The starting design is a nanobody (VHH) modelled against a DUF2000 domain-containing protein from Bacillota, with its three CDR loops and part of its framework resting on a patch of helices and loops.

Target sequence: MSIEENKCVMIIDSTLPLGLIANTSAILGITLGHKLNSIIGEDLIDASQTKHLGITNIPIPILNGSTTTIHEVLEKIKNNNWNDLVIVDFSNTAQTCKDYQIYKEKVKSIPSAMFQYLGIGLYGSSRKINKLTGNMPLLR

Starting nanobody: QVQLVESGGGLVQPGRSLRLSCAASGYTFSNYVMAWYRQAPGKQRELVASILTPTRTYYADSVKGRFTISRDNGKNTVYLQMNSLKPEDTAVYYCNVGAGGYWGQGTQVTVSS

Structure prediction before any mutation:
């Protein structure tokens, strides 16, 4: 019996300014860390007896993308009925809102095809993640 | 800094066609979702059509089969070809970029006998 390997990736619009790329990945990482109980390692004690908080225990490669490639990936997930994948998104709608209640109301009026995505985070079976992202280069 | 300028509106008889244009200045729009909205008097602004690529488009049910959105990234221009116009298409039509980021000033379309 084998345990299916899981993988986490981010796809981020490579045309964004460096600060926005960094912020997008941080926001996606916060939600992924909250939603995924098993991806944060335990706290550690070093040789000087100093405590270090646990961090992610899996790699999270960041892939070079665009709003177009993000839409393509999301469409493939929908068409394959892969409801088991964990998906978090971040768009210019989210980025430009001052507070979450404004963001909440704006999202109600936006069709899925209309989002200007800055990035997404994906988690699930390595087979599915590789099928979605296997042709994408790392963000350099 | 970013400006969107709509043109091509006017008064037309039912069953006729119009082509709206939206010229963008200030940056390249090839990486952005572009859209047309419309607002009739006394009504809420509604999405008509959007485009990211020639194969990634969205149309409101009320215009499917009659309207076609397209873009020319070389000219930073988005178009709305409106065929088989009906009186209920009467509205001010607005160009939009980035899912509500920037708006044009609008162009009036009136469909009337």

Every statement about binding here traces back to a predicted score for the interface, so outcomes, like the structures, are computed rather than measured. Numbering runs sequentially along each chain and follows no antibody scheme.

The target's M114 lies at the centre, surrounded by the binder's V33, Y37, L47 and S50, while binder L47 and Y58 cover target P111. In CDR1, Y32 leans on target Q116, N31 and V33 make backbone hydrogen bonds with it, and N31 also hydrogen-bonds to target D13 and T15. In CDR2, L52 meets target T67 and T68, and R56 touches target E72 and forms a salt bridge with E75. CDR3 adds a backbone hydrogen bond between G98 and target N92. This design is the current lead as the trials begin.

### Trial 1: positions 31 and 98

With N31→D in CDR1 and G98→L in CDR3, the modelled interaction gets much weaker. The variant cannot be placed reliably, so its contacts are unknown. Aspartate would put a negative charge where N31 hydrogen-bonds to the acidic target D13, and leucine may crowd the backbone bond between G98 and target N92. Either could account for the loss.

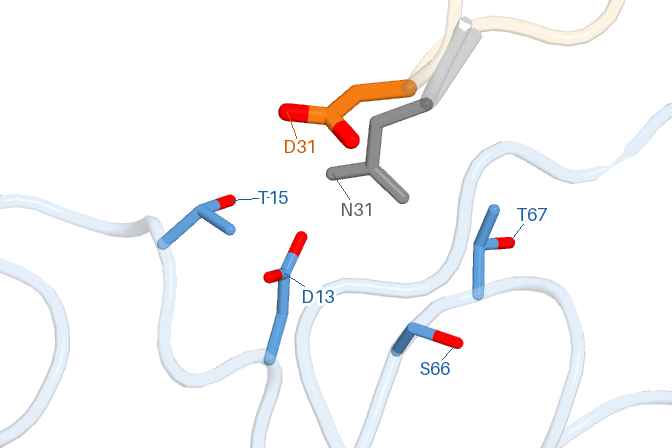
N31→D is overlaid on the earlier pose, with the old side chain gray, the new one orange, and target D13, T15, S66 and T67 blue. Each close-up shows one of several predicted models, with close polar atoms joined by dashes; a bond that most other predictions lack is treated as absent in the text.

### Trial 2: positions 53 and 98

The pairing of T53→P in CDR2 with G98→A is far inferior by the score. In the current lead, T53 only grazes target T68 and G98 bonds to target N92; the variant has no dependable pose. Proline restricts the backbone, and even alanine disfavors some conformations open to glycine, so either loop may be distorted.

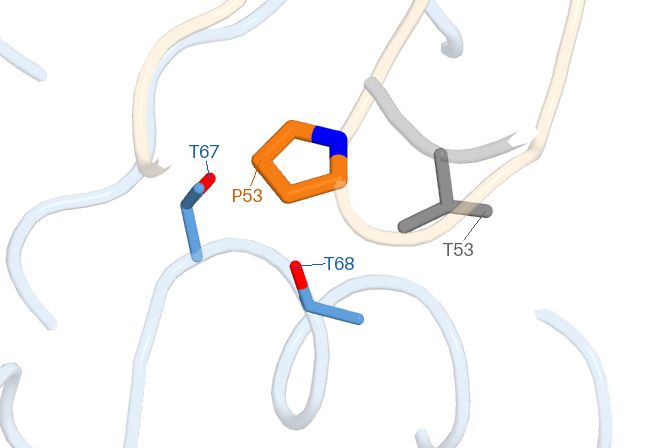
T53→P is laid onto the earlier pose beside target T67 and T68.

### Trial 3: positions 32 and 50

A variant carrying Y32→H in CDR1 and S50→T in CDR2 underperforms badly in silico. The original residues lie against target Q116 and M114 respectively, and the new arrangement is uncertain. Histidine offers Q116 a smaller ring, while threonine adds a methyl group where M114 may leave little room. The trial cannot separate these possibilities.

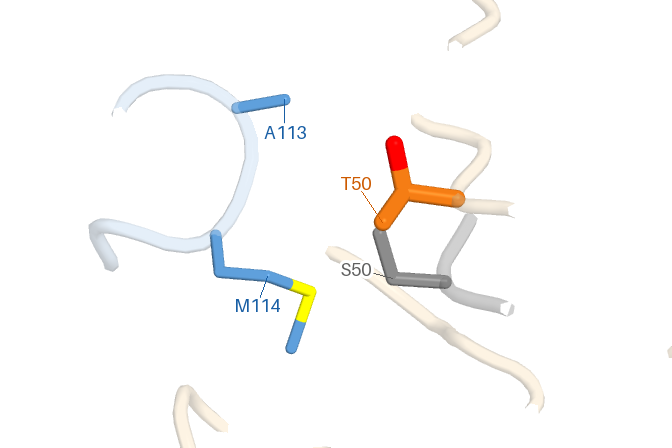
S50→T is shown next to target A113 and M114.

### Trial 4: position 52

On its own, L52→I in CDR2 is expected to reduce affinity. Leucine fits against target T67 and T68, whereas the isoleucine variant yields no trustworthy placement. The two side chains match in size and are both hydrophobic, which suggests that shape matters: branching next to the backbone may suit this helix surface less well.

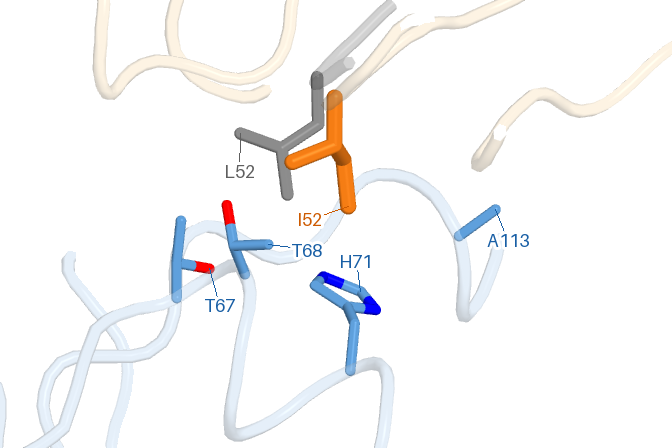
L52→I appears with target T67, T68, H71 and A113.

### Trial 5: positions 31 and 53

Together, N31→L and T53→N make the modelled interaction far weaker. No clear binding mode emerges. Leucine cannot reproduce the side-chain hydrogen bonds from N31 to target D13 and T15, and asparagine alters the light touch of T53 on target T68, but neither can be singled out as the cause.

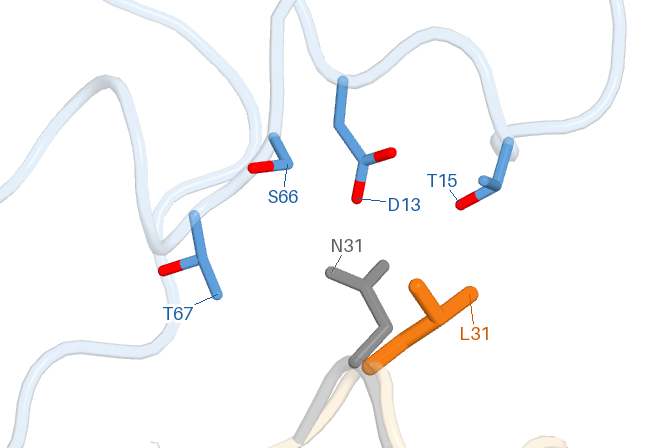
N31→L is superimposed on the earlier pose near target D13, T15, S66 and T67.

### Trial 6: position 56

The single replacement R56→P in CDR2 is markedly inferior by the score. It removes the side chain that touches target E72 and pairs with E75, and it leaves the pose unresolved. Proline also lacks a backbone NH and can bend the chain, so this result does not show that the salt bridge itself is needed.

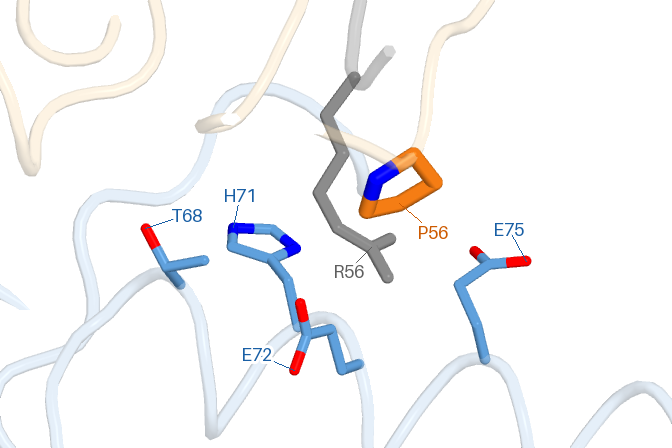
R56→P is drawn with target T68, H71, E72 and E75.

### Trial 7: positions 35 and 99

Combining A35→Y in CDR1 with A99→S in CDR3 is expected to reduce affinity sharply. Both alanines brush target M114, and A99 also skims target N92, T93 and Q116. With no reliable model of the variant, one plausible reading is that tyrosine is too bulky beside M114, although the serine may contribute.

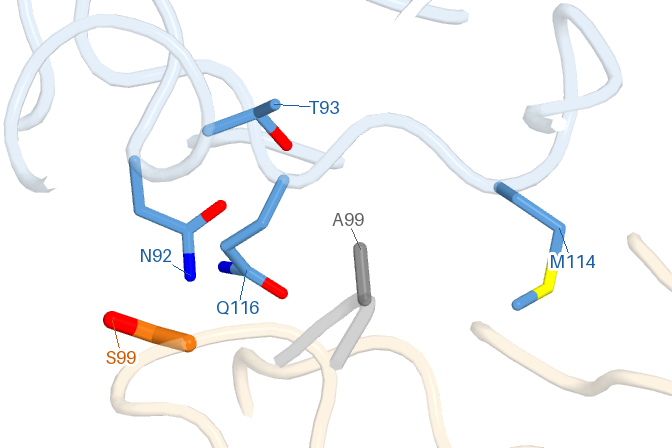
A99→S is set onto the earlier pose among target N92, T93, M114 and Q116.

### Trial 8: position 33

With V33→G alone in CDR1, the design underperforms by a wide margin in silico. Valine presses on target M114 and makes a backbone hydrogen bond with Q116, while the glycine variant finds no convincing position. Removing the side chain probably takes away part of the hydrophobic wall around M114 and may loosen the loop. The starting design is still the current lead.

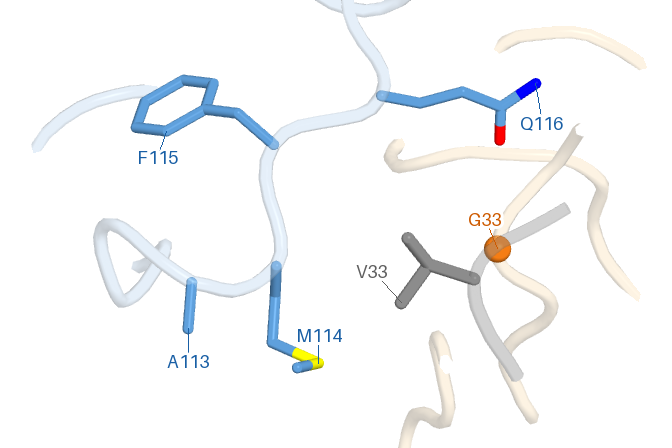
V33→G is shown alongside target A113, M114, F115 and Q116.

### Trial 9: positions 53 and 58

With T53→I and Y58→F, both in CDR2, the modelled interaction gets stronger. I53 settles against target T68, which threonine hardly reaches, and F58 keeps the ring contact with target P111 without the hydroxyl. Elsewhere, binder R56 gains packing against target E75, while N31 loses its hydrogen bonds to target D13 and T15.

Better nonpolar contact plausibly outweighs those bonds, which now look dispensable, though the credit cannot be divided between the replacements. Both are carried into the current lead.

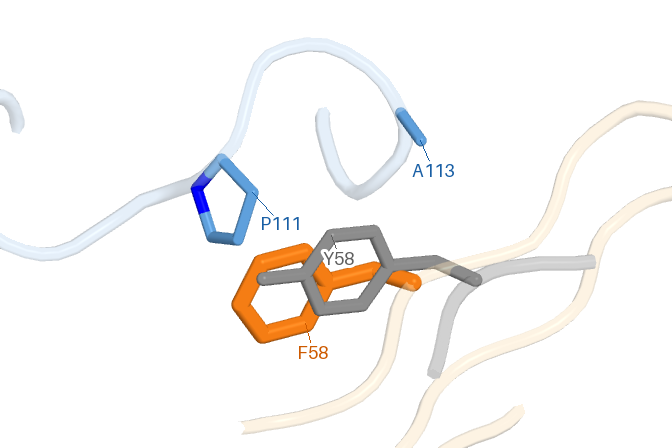
Y58→F is pictured with target P111 and A113.

### Trial 10: positions 32 and 35

The CDR1 pair Y32→R and A35→L is far inferior to the current lead by the score. The variant's placement is too uncertain to read contacts from. Arginine trades the ring lying on target Q116 for a flexible, charged chain, and leucine may overfill the space where alanine just reaches target M114.

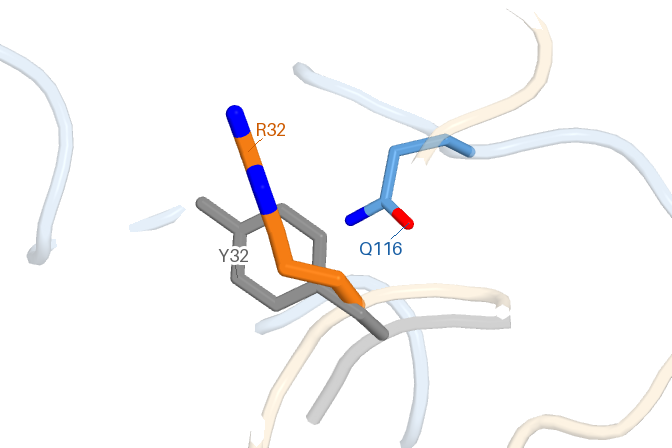
Y32→R is shown beside target Q116.

### Trial 11: positions 35 and 58

Introducing A35→V with F58→M is expected to reduce affinity greatly. No credible pose is predicted. Valine adds bulk near target M114, and methionine removes the flat ring against target P111. Every larger residue tried at position 35 has come with a second replacement, so crowding there remains a suspicion.

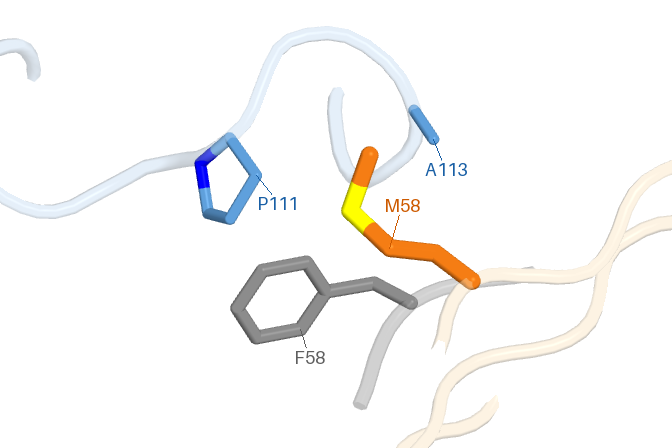
F58→M appears near target P111 and A113.

### Trial 12: position 56

The lone replacement R56→I outperforms the current lead in silico. Before it, R56 lies along target H71, E75 and A113, with a hydrogen bond to H71 and a salt bridge to E75. Isoleucine keeps the packing against these residues and gives up both polar interactions.

An exposed salt bridge often contributes little, because its partners must shed water and lose mobility, so a compact hydrophobic side chain may cover this surface at lower cost. That makes backbone disruption the likelier explanation for the earlier proline result. I56 joins the current lead.

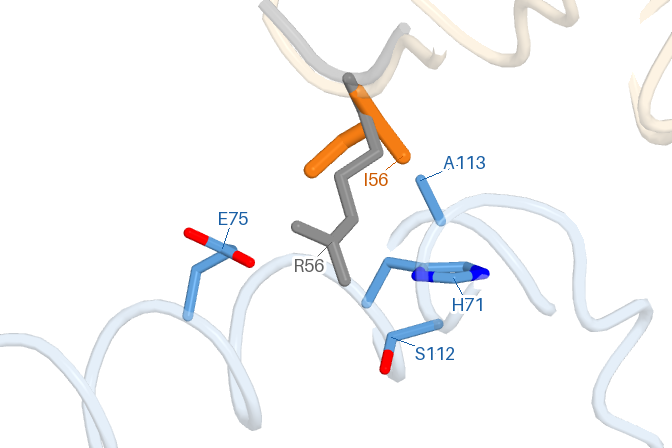
R56→I is drawn among target H71, E75, S112 and A113.

### Trial 13: position 58

After F58→L, the modelled interaction gets weaker. Leucine still touches target P111, but binder L47 loses its own contact with P111, and I56 parts from target E75 and A113. Aromatic rings stack well on proline, and this one seems also to help seat its neighbours. F58 stays.

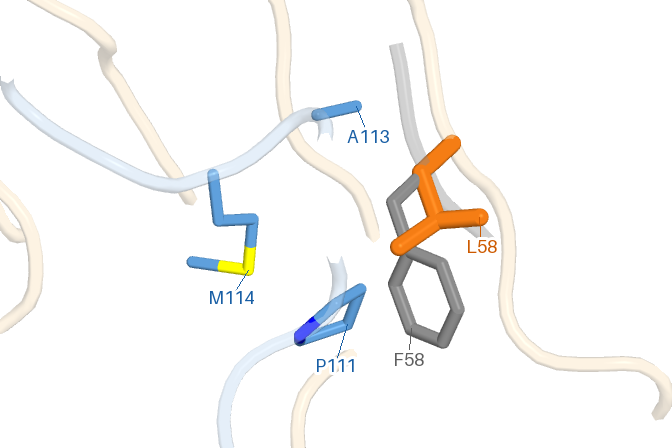
F58→L is shown with target P111, A113 and M114.

### Trial 14: positions 28 and 99

The combination of T28→N in CDR1 and A99→N in CDR3 is expected to enhance affinity. Position 28 makes no consistent contact with the target before or after. Where A99 only skims target N92, T93 and M114, N99 hydrogen-bonds to T93 and rests against M114, and binder A35 now closes on M114 too.

Asparagine appears to have the reach and polarity for this edge of the site. The contacts point to N99, although no variant isolates it, and the current lead takes both replacements.

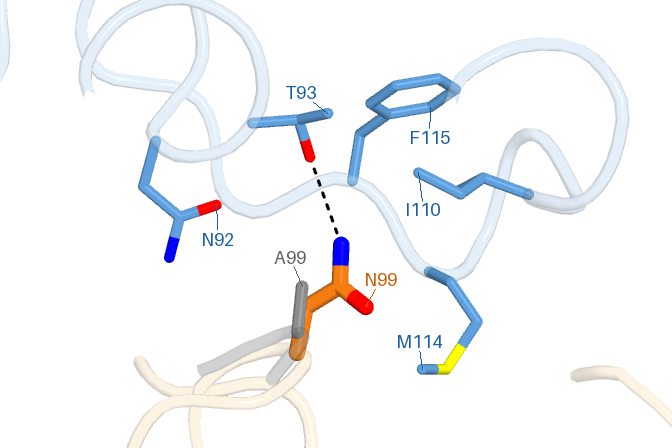
A99→N is pictured among target N92, T93, I110, M114 and F115.

### Trial 15: positions 53 and 99

A design with I53→H and N99→W underperforms heavily in silico. In the current lead, I53 lies against target T68 and E72, and N99 engages target T93 and M114; the variant's contacts cannot be established. Tryptophan may be too large to fit or to keep the bond to T93, and the more polar histidine may match the helix less well than isoleucine.

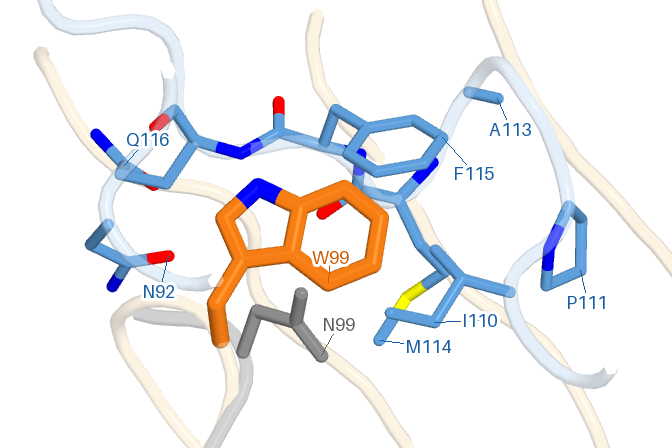
N99→W is overlaid on the earlier pose near target N92, I110, M114 and Q116.

### Trial 16: position 33

By itself, V33→L is far inferior by the score. Leucine retains valine's contact with target M114 and the backbone bond to Q116, and adds packing against F115 and Q116. Binder N99 also gains a hydrogen bond to the backbone of target M114.

However, binder N31 loses the hydrogen bond it makes to target T68 in the current lead, I53 leaves target E72, and I56 leaves target E75. The larger side chain may act as a wedge, gaining contact locally while lifting the binder off the helix. V33 is kept.

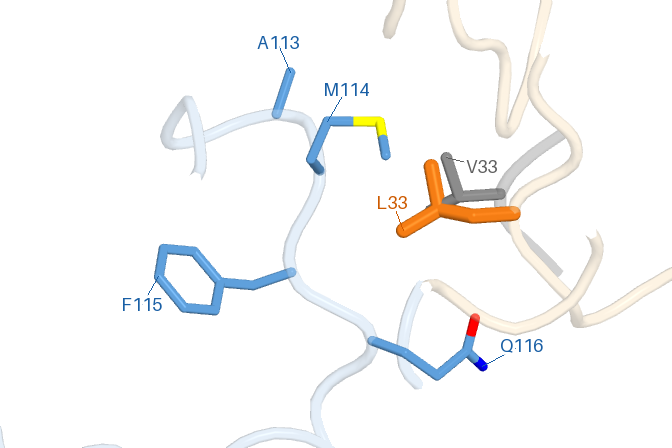
V33→L is shown against target A113, M114, F115 and Q116.

### The resulting design

The best design is the one from trial 14, carrying T28→N, T53→I, R56→I, Y58→F and A99→N. It is far superior to the start by the score, although its interface is predicted with only moderate confidence.

Final nanobody: QVQLVESGGGLVQPGRSLRLSCAASGYNFSNYVMAWYRQAPGKQRELVASILIPTITFYADSVKGRFTISRDNGKNTVYLQMNSLKPEDTAVYYCNVGNGGYWGQGTQVTVSS

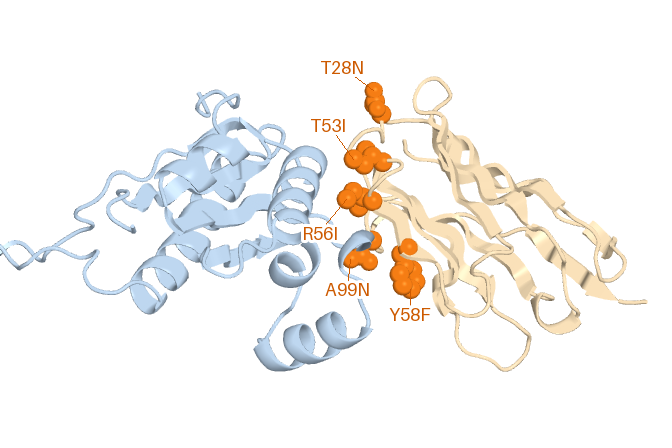
The whole final complex shows the target in pale blue and the binder in pale orange, with side chains that differ from the start as orange spheres.

### What this target wants

The predictions favor a close-fitting enclosure for target M114, built from binder V33, A35, Y37, L47, S50 and N99. Valine is preferred at 33, where both glycine and leucine carry a large computed penalty. Along the target helix from T67 to E75, the predictions favor aliphatic side chains: leucine rather than isoleucine at binder position 52, isoleucine rather than arginine or proline at 56, and probably isoleucine at 53. Against target P111, they favor an aromatic ring at binder position 58.

At the polar edges, the best model keeps binder N31 bonded to target T68 and Q116, Y32 against Q116, G98 bonded to N92, and N99 bonded to T93. These preferences rest on paired replacements and are less certain, as is the case for keeping positions 35 and 50 small. The predictions argue against proline at the tested CDR2 positions, bulky additions around target M114, and any local gain in contact that pulls the binder away from the helix.